Minibinder variants against an ArnR1-like protein

The target is an ArnR1-like winged helix-turn-helix domain-containing protein from the Asgard group.

Target sequence: MRRRSDDLDKWIAILSKLAQCEDGTSDDQNLGLSFYAIRSTAVSDYHKLTEILADMEKKGFIRVIEEEKELPDGGRTTIKRYKITLKGMQTLFQILIPARDALRKLDY

Starting binder sequence: PSDSEVIALLIRIKQNAVAKIKPSNKKEARKIYKAFLKEFNRAIALLKDPDIAEIFRGIGEILYRKVEKKQ

All structures and binding outcomes here come from computation, and none from experiment.

Design 1 changes binder Ile52 to Ser and Gly58 to Ser, both in helix 3. Ile52 rests against target Phe61 and Ile95, while Gly58 has no consistent partner. Owing to these substitutions, the predicted complex weakens greatly, and no reliable placement emerges. A small polar serine probably covers this hydrophobic patch poorly, though either substitution could contribute. The starting sequence remains the parent, the best design so far and the basis for the next.

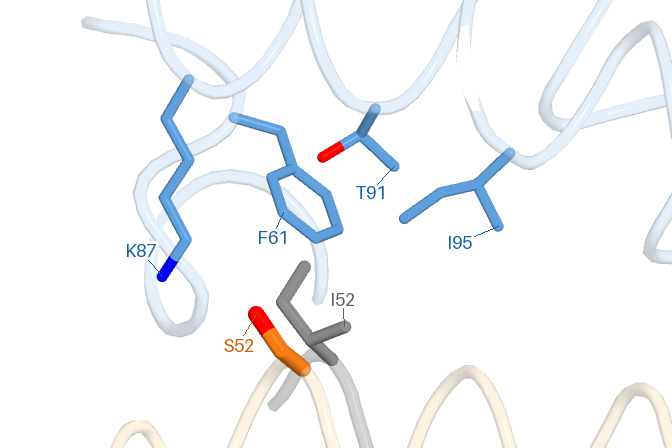
Binder Ile52 to Ser near target Phe61 and Ile95, with the old side chain gray, the new one orange and target residues blue. In every panel, a dashed line is a polar contact in that particular model; the text follows the consensus of the predictions, so the two can differ.

Design 2 changes binder Ile52 to Asp, again facing target Phe61 and Ile95, and Lys70 to Met. Lys70, in the terminal loop, touches target Asp107 and hydrogen-bonds to its backbone. The variant is predicted to bind far less strongly than the parent, and its position is uncertain. Burying a carboxylate against nonpolar side chains is a likely cost.

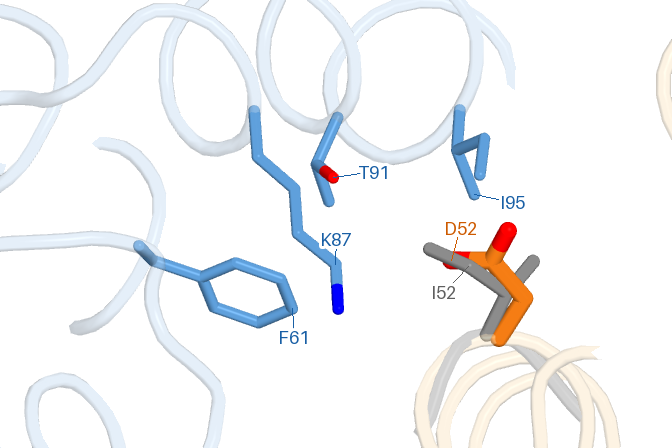
Binder Ile52 to Asp, with target Phe61, Lys87, Thr91 and Ile95.

Design 3 changes Ile55 to Val and Lys69 to Ala in binder helix 3. Ile55 lies against target Phe61, and Lys69 makes no lasting contact. The variant's modelled grip on the target tightens. Val55 still meets Phe61, Ala69 stays off the interface, and binder Glu54 now also leans on its salt-bridge partner, target Lys59. The smaller valine may fit more comfortably, or alanine may steady the helix. Both substitutions carry forward in the new parent.

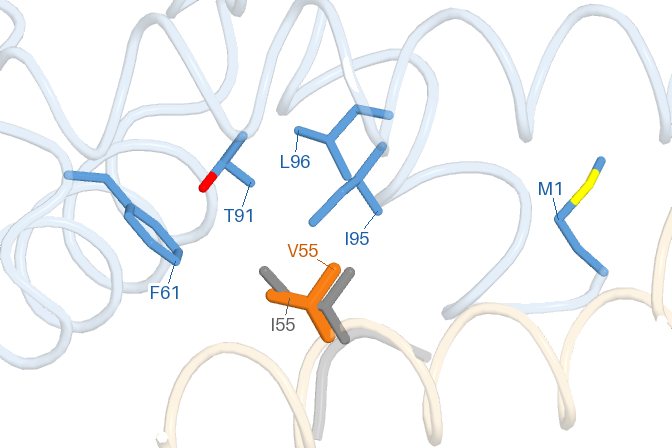
Binder Ile55 to Val, with target Phe61, Ile95 and Leu96.

Design 4 changes Val18 to Leu in binder helix 1 and Asp51 to Leu in helix 3. Val18 touches target Ala102, Lys105 and Leu106; Asp51 touches target Lys59 and forms a salt bridge with Lys87. Predicted effect on the binder's hold: much looser. No dependable arrangement is found. Leucine cannot replace the charge pairing at 51 and may crowd the target helix at 18.

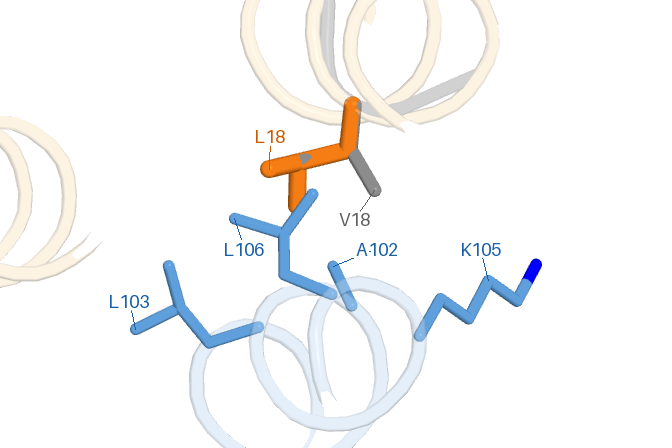
Binder Val18 to Leu, overlaid on the parent's pose beside target Ala102, Lys105 and Leu106.

Design 5 changes Glu54 to Lys and Ile62 to Val in binder helix 3. Glu54 pairs with target Lys59, and Ile62 nestles among target Arg4, Ser5, Leu8 and Leu103. With these substitutions, the computed complex weakens sharply, leaving no trustworthy contacts to inspect. Lys54 plausibly repels Lys59, while valine may underfill the space isoleucine occupies.

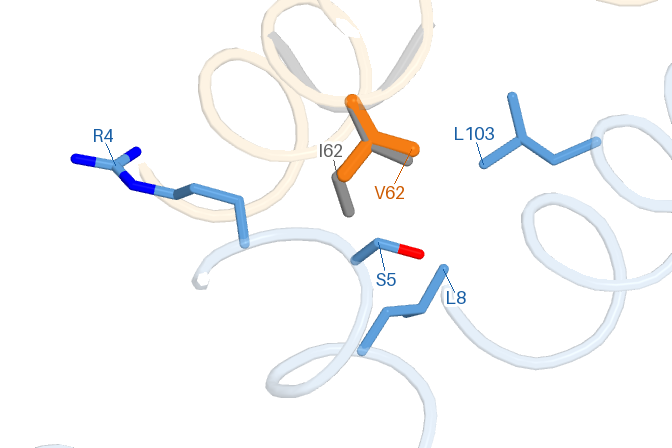
Binder Ile62 to Val, overlaid on the parent's pose among target Arg4, Ser5, Leu8 and Leu103.

Design 6 changes binder Asp49 to Glu and Ile52 to Asp. Asp49, in the loop before helix 3, forms a salt bridge with target Lys87, and Ile52 covers target Phe61 and Ile95. Binding is expected to be far weaker than the parent's, and the binder cannot be placed with confidence. Glu49 keeps its charge, so suspicion falls on Asp52, shared with design 2, although the longer acid is not cleared.

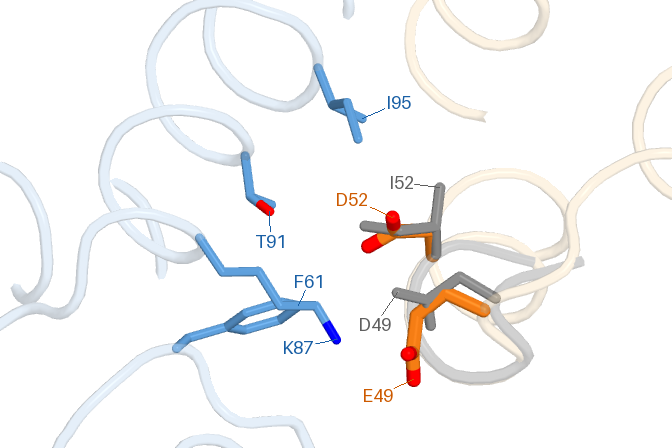
Binder Ile52 to Asp and Asp49 to Glu, with target Phe61, Lys87 and Ile95.

Design 7 changes binder Glu54 to Pro and Val55 to Ala, neighbours that contact target Lys59 and Phe61 respectively. The predicted grip loosens greatly, and the binding geometry is unresolved. Proline removes a salt bridge and probably distorts helix 3, since it lacks a backbone amide hydrogen. Alanine may also be too short to reach the aromatic ring.

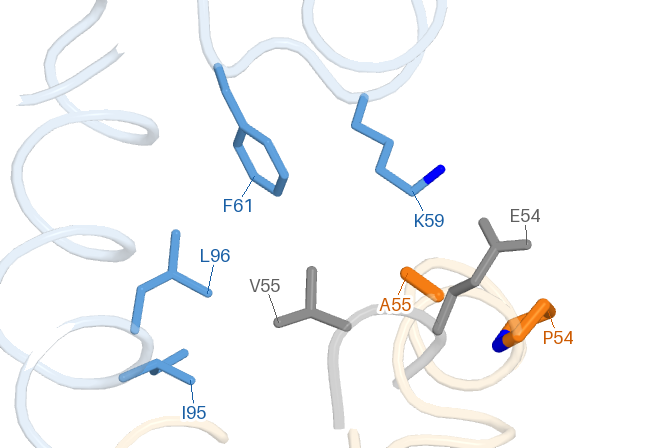
Binder Val55 to Ala and Glu54 to Pro, overlaid on the parent's pose near target Lys59 and Phe61.

Design 8 changes Asp51 to Leu and Glu61 to Asp in binder helix 3. Asp51 engages target Lys59 and Lys87, whereas Glu61 only grazes target Arg2. Computed effect on the hold: far looser, with no convincing placement. Sharing Leu51 with design 4 suggests that losing the acid beside these lysines is costly, though neither design tests it alone.

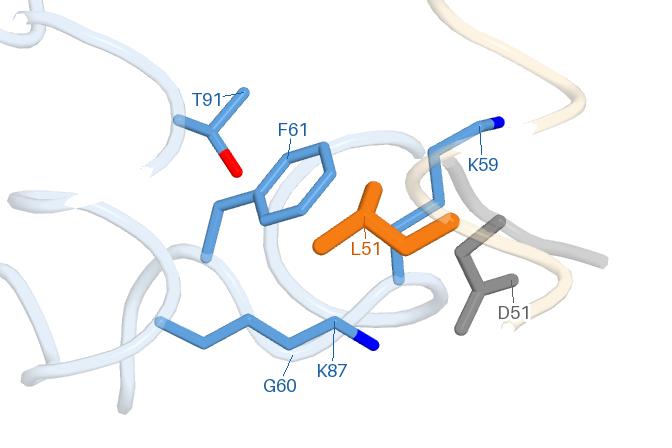
Binder Asp51 to Leu, overlaid on the parent's pose near target Lys59, Phe61 and Lys87.

Design 9 changes Lys14 to Glu in binder helix 1 and Leu63 to Lys in helix 3. Lys14 lies along target Ala99 and Ala102, and Leu63 meets target Leu103 and Leu106. After these substitutions, the modelled complex stays about as strong as before. Glu14 retains Ala102 and Lys63 retains Leu103, while binder Ile62 loses target Leu8. The carbon stems of the charged side chains may supply enough packing here. The parent is kept.

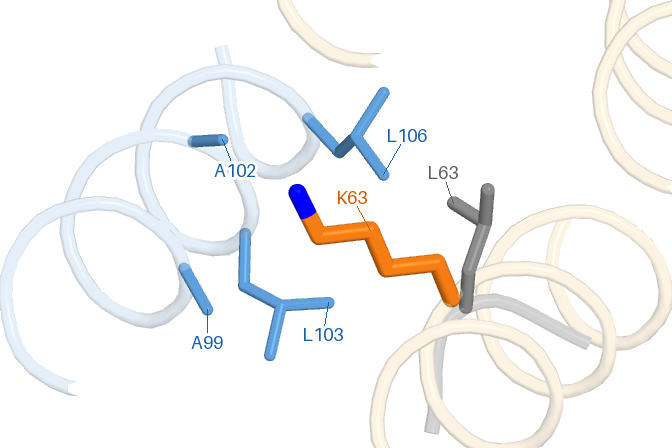
Binder Leu63 to Lys, with target Ala99, Ala102, Leu103 and Leu106.

Design 10 changes binder Arg65 to Leu, in helix 3, and Lys70 to Met. In the parent, Arg65 has no stable partner, and Lys70 touches target Leu106 and hydrogen-bonds to its backbone. The variant is predicted to bind far more strongly and becomes the parent. Leu65 settles against target Arg3 and Arg4, presumably along their nonpolar stems, while Met70 makes no persistent contact. Binder Lys14 loses target Ala102, and binder Leu63 loses target Leu106. These contacts do not explain so large a gain, and neither substitution can take sole credit.

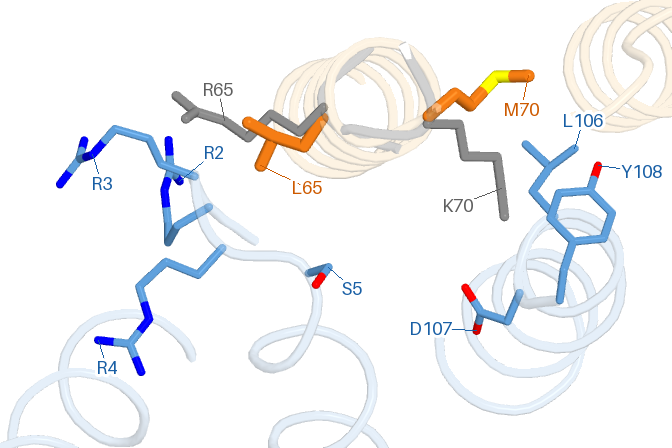
Binder Arg65 to Leu and Lys70 to Met, with target Arg3, Arg4, Leu106 and Asp107.

Design 11 changes binder Asp49 to Ile and Lys66 to Arg. Asp49 pairs with target Lys87; Lys66, in helix 3, lies across target Leu103 and Leu106 and forms a salt bridge with Asp107. The computed grip loosens severely. The binder adopts a different pose, with Ile49 against target Pro98 and Asp101 and Arg66 lacking a regular partner. Losing salt bridges at both ends of helix 3 may allow this shift.

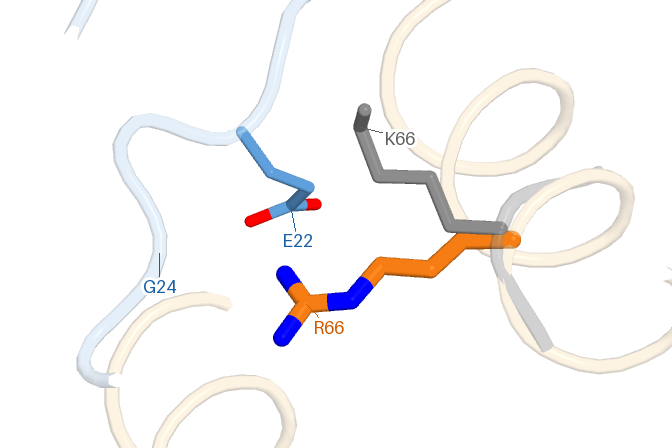
Binder Lys66 to Arg, with the parent overlaid on the new pose near target Glu22 and Gly24.

Design 12 changes binder Ile52 to Ser and Leu65 to Arg. Ile52 contacts target Phe61 and Ile95, and Leu65 contacts target Arg3 and Arg4. Expected effect on the hold: much looser. No clear binding mode appears. As in design 1, stripping hydrophobic bulk from position 52 is a plausible cause.

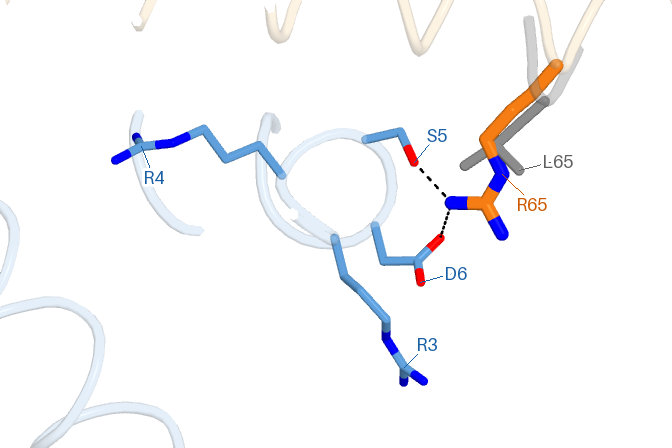
Binder Leu65 to Arg, with target Arg3, Arg4, Ser5 and Asp6.

Design 13 changes binder Ser4 to Lys and Pro23 to Lys. Ser4, in helix 1, has no consistent contact, and loop residue Pro23 rests on target Tyr108. With both substitutions, the predicted complex holds about as well as before. Neither lysine engages the target steadily; binder Val18 loses target Lys105, and binder Lys66 loses target Leu103. These contacts and the one with Tyr108 appear dispensable. Neither substitution is retained.

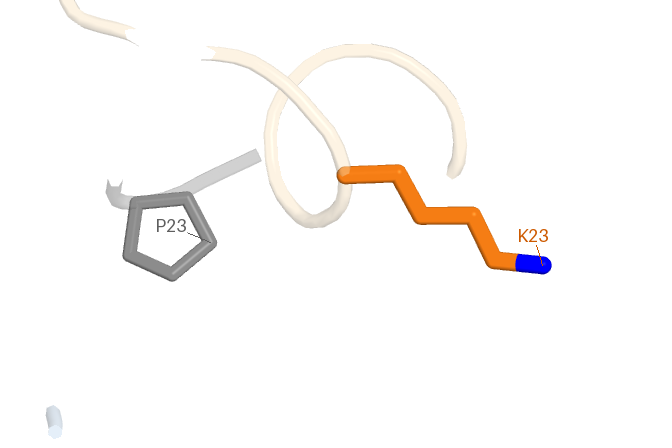
Binder Pro23 to Lys, with the parent overlaid on the new pose and no target residue near enough to draw.

Design 14 combines binder Pro23 to Lys with Leu65 to Arg. Pro23 touches target Tyr108, and Leu65 touches target Arg3 and Arg4. The variant is modelled to bind about as strongly as the parent, which stays. Lys23 finds no partner, but Arg65 keeps both arginine contacts and hydrogen-bonds to the Arg3 backbone. Binder Glu61 gains a salt bridge with Arg3, and binder Val18 loses target Lys105. Arginine thus seems acceptable at 65, which points to Ser52 in design 12 and suggests that Met70 may contribute in design 10.

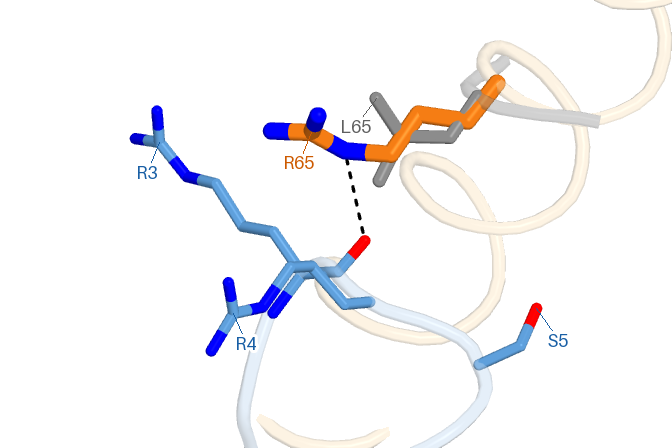
Binder Leu65 to Arg, with target Arg3, Arg4 and Ser5.

Design 15 changes binder Ile11 to Leu, in helix 1, and Asp51 to Glu. Ile11 just brushes target Gln94, and Asp51 meets target Lys59 and Lys87. The predicted grip loosens greatly. Leu11 reaches target Pro98, and Glu51 keeps Lys59 but lacks the Lys87 salt bridge. Binder Ile52 now touches Lys87, and binder Glu54 stops leaning on Lys59. Side-chain length may matter as well as charge at 51, although Leu11 could also disturb the fit.

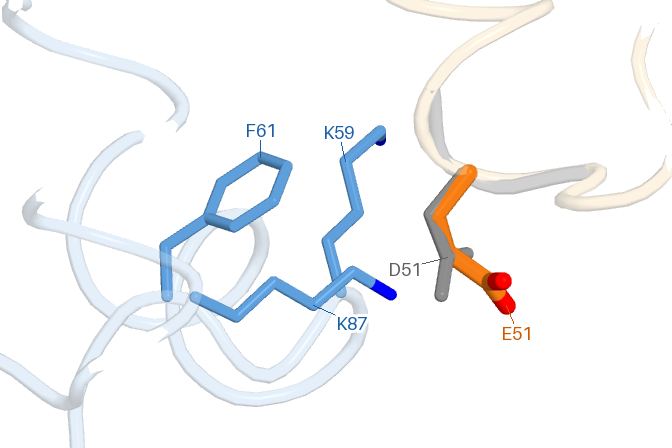
Binder Asp51 to Glu, with target Lys59, Phe61 and Lys87.

Design 16 changes binder Ile62 to Glu and Leu65 to Arg. Ile62 sits among target Ser5, Leu8 and Leu103, and Leu65 against target Arg3 and Arg4. Modelled effect on the hold: looser. Glu62 keeps only Leu103, while Arg65 touches Arg4 and hydrogen-bonds to the backbones of both target arginines. Since design 14 tolerates Arg65, the likelier cost is a charge in the largely nonpolar site around 62.

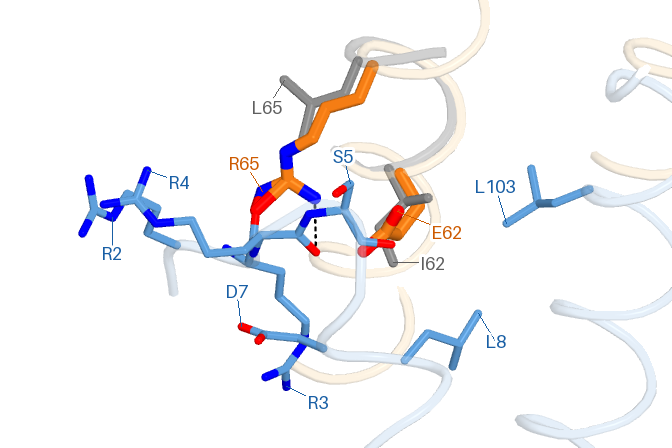
Binder Ile62 to Glu and Leu65 to Arg, with target Arg3, Arg4, Leu8 and Leu103.

Design 17 changes binder Asp49 to Ser and Glu61 to Lys. Asp49 pairs with target Lys87, and Glu61 skims target Arg2 and Arg3. Owing to these substitutions, the computed complex weakens sharply and has no well-defined arrangement. Serine cannot sustain the salt bridge, and Lys61 may be repelled by the arginines.

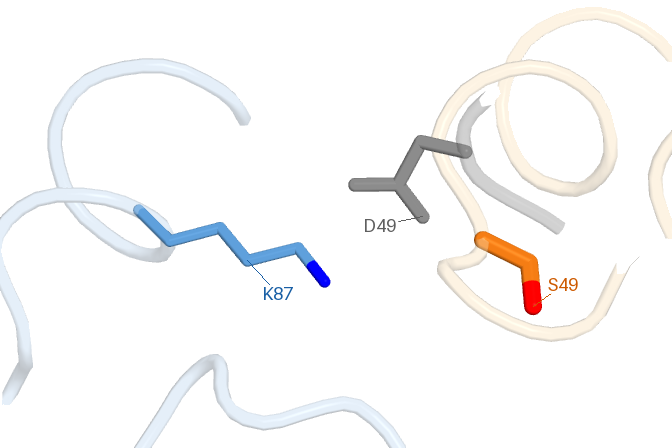
Binder Asp49 to Ser, overlaid on the parent's pose beside target Lys87.

The best overall is design 10, carrying Ile55 to Val, Arg65 to Leu, Lys69 to Ala and Lys70 to Met. It is predicted to bind far better than the start, with a confidently modelled interface.

Final binder sequence: PSDSEVIALLIRIKQNAVAKIKPSNKKEARKIYKAFLKEFNRAIALLKDPDIAEVFRGIGEILYLKVEAMQ

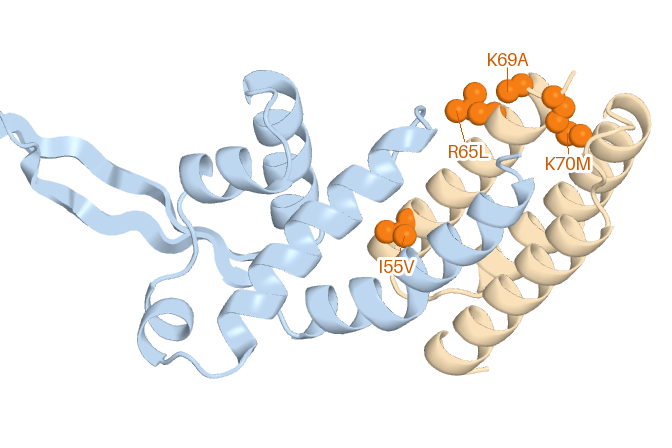
The whole final complex, with the target pale blue, the binder pale orange and side chains that differ from the start as orange spheres.

The predictions favor a binder whose helix 3 presents a hydrophobic face with charges at either end. Binder Ile52, Val55 and Phe56 cover target Phe61 and Ile95, binder Ile59 meets target Met1 and Ala99, and binder Ile62 fits against target Leu8 and Leu103. At one end, short acids at binder 49 and 51 pair with target Lys87, and binder Glu54 lies by target Lys59 and Arg2. At the other, binder Lys66 pairs with target Asp107. Binder Val18 adds packing on target Leu106 from helix 1. With Met70 present, binder position 65 accepts leucine or arginine, and positions 4, 14, 23 and 63 appear tolerant of the charged residues tried.

The predictions disfavor polar residues at binder 52, a smaller or acidic residue at 62, replacing either aspartate, lysine at 54 or 61 facing the target's basic residues, and proline within helix 3. Because the substitutions come in pairs, these preferences are inferences, best supported for Ile52, Asp51 and Asp49.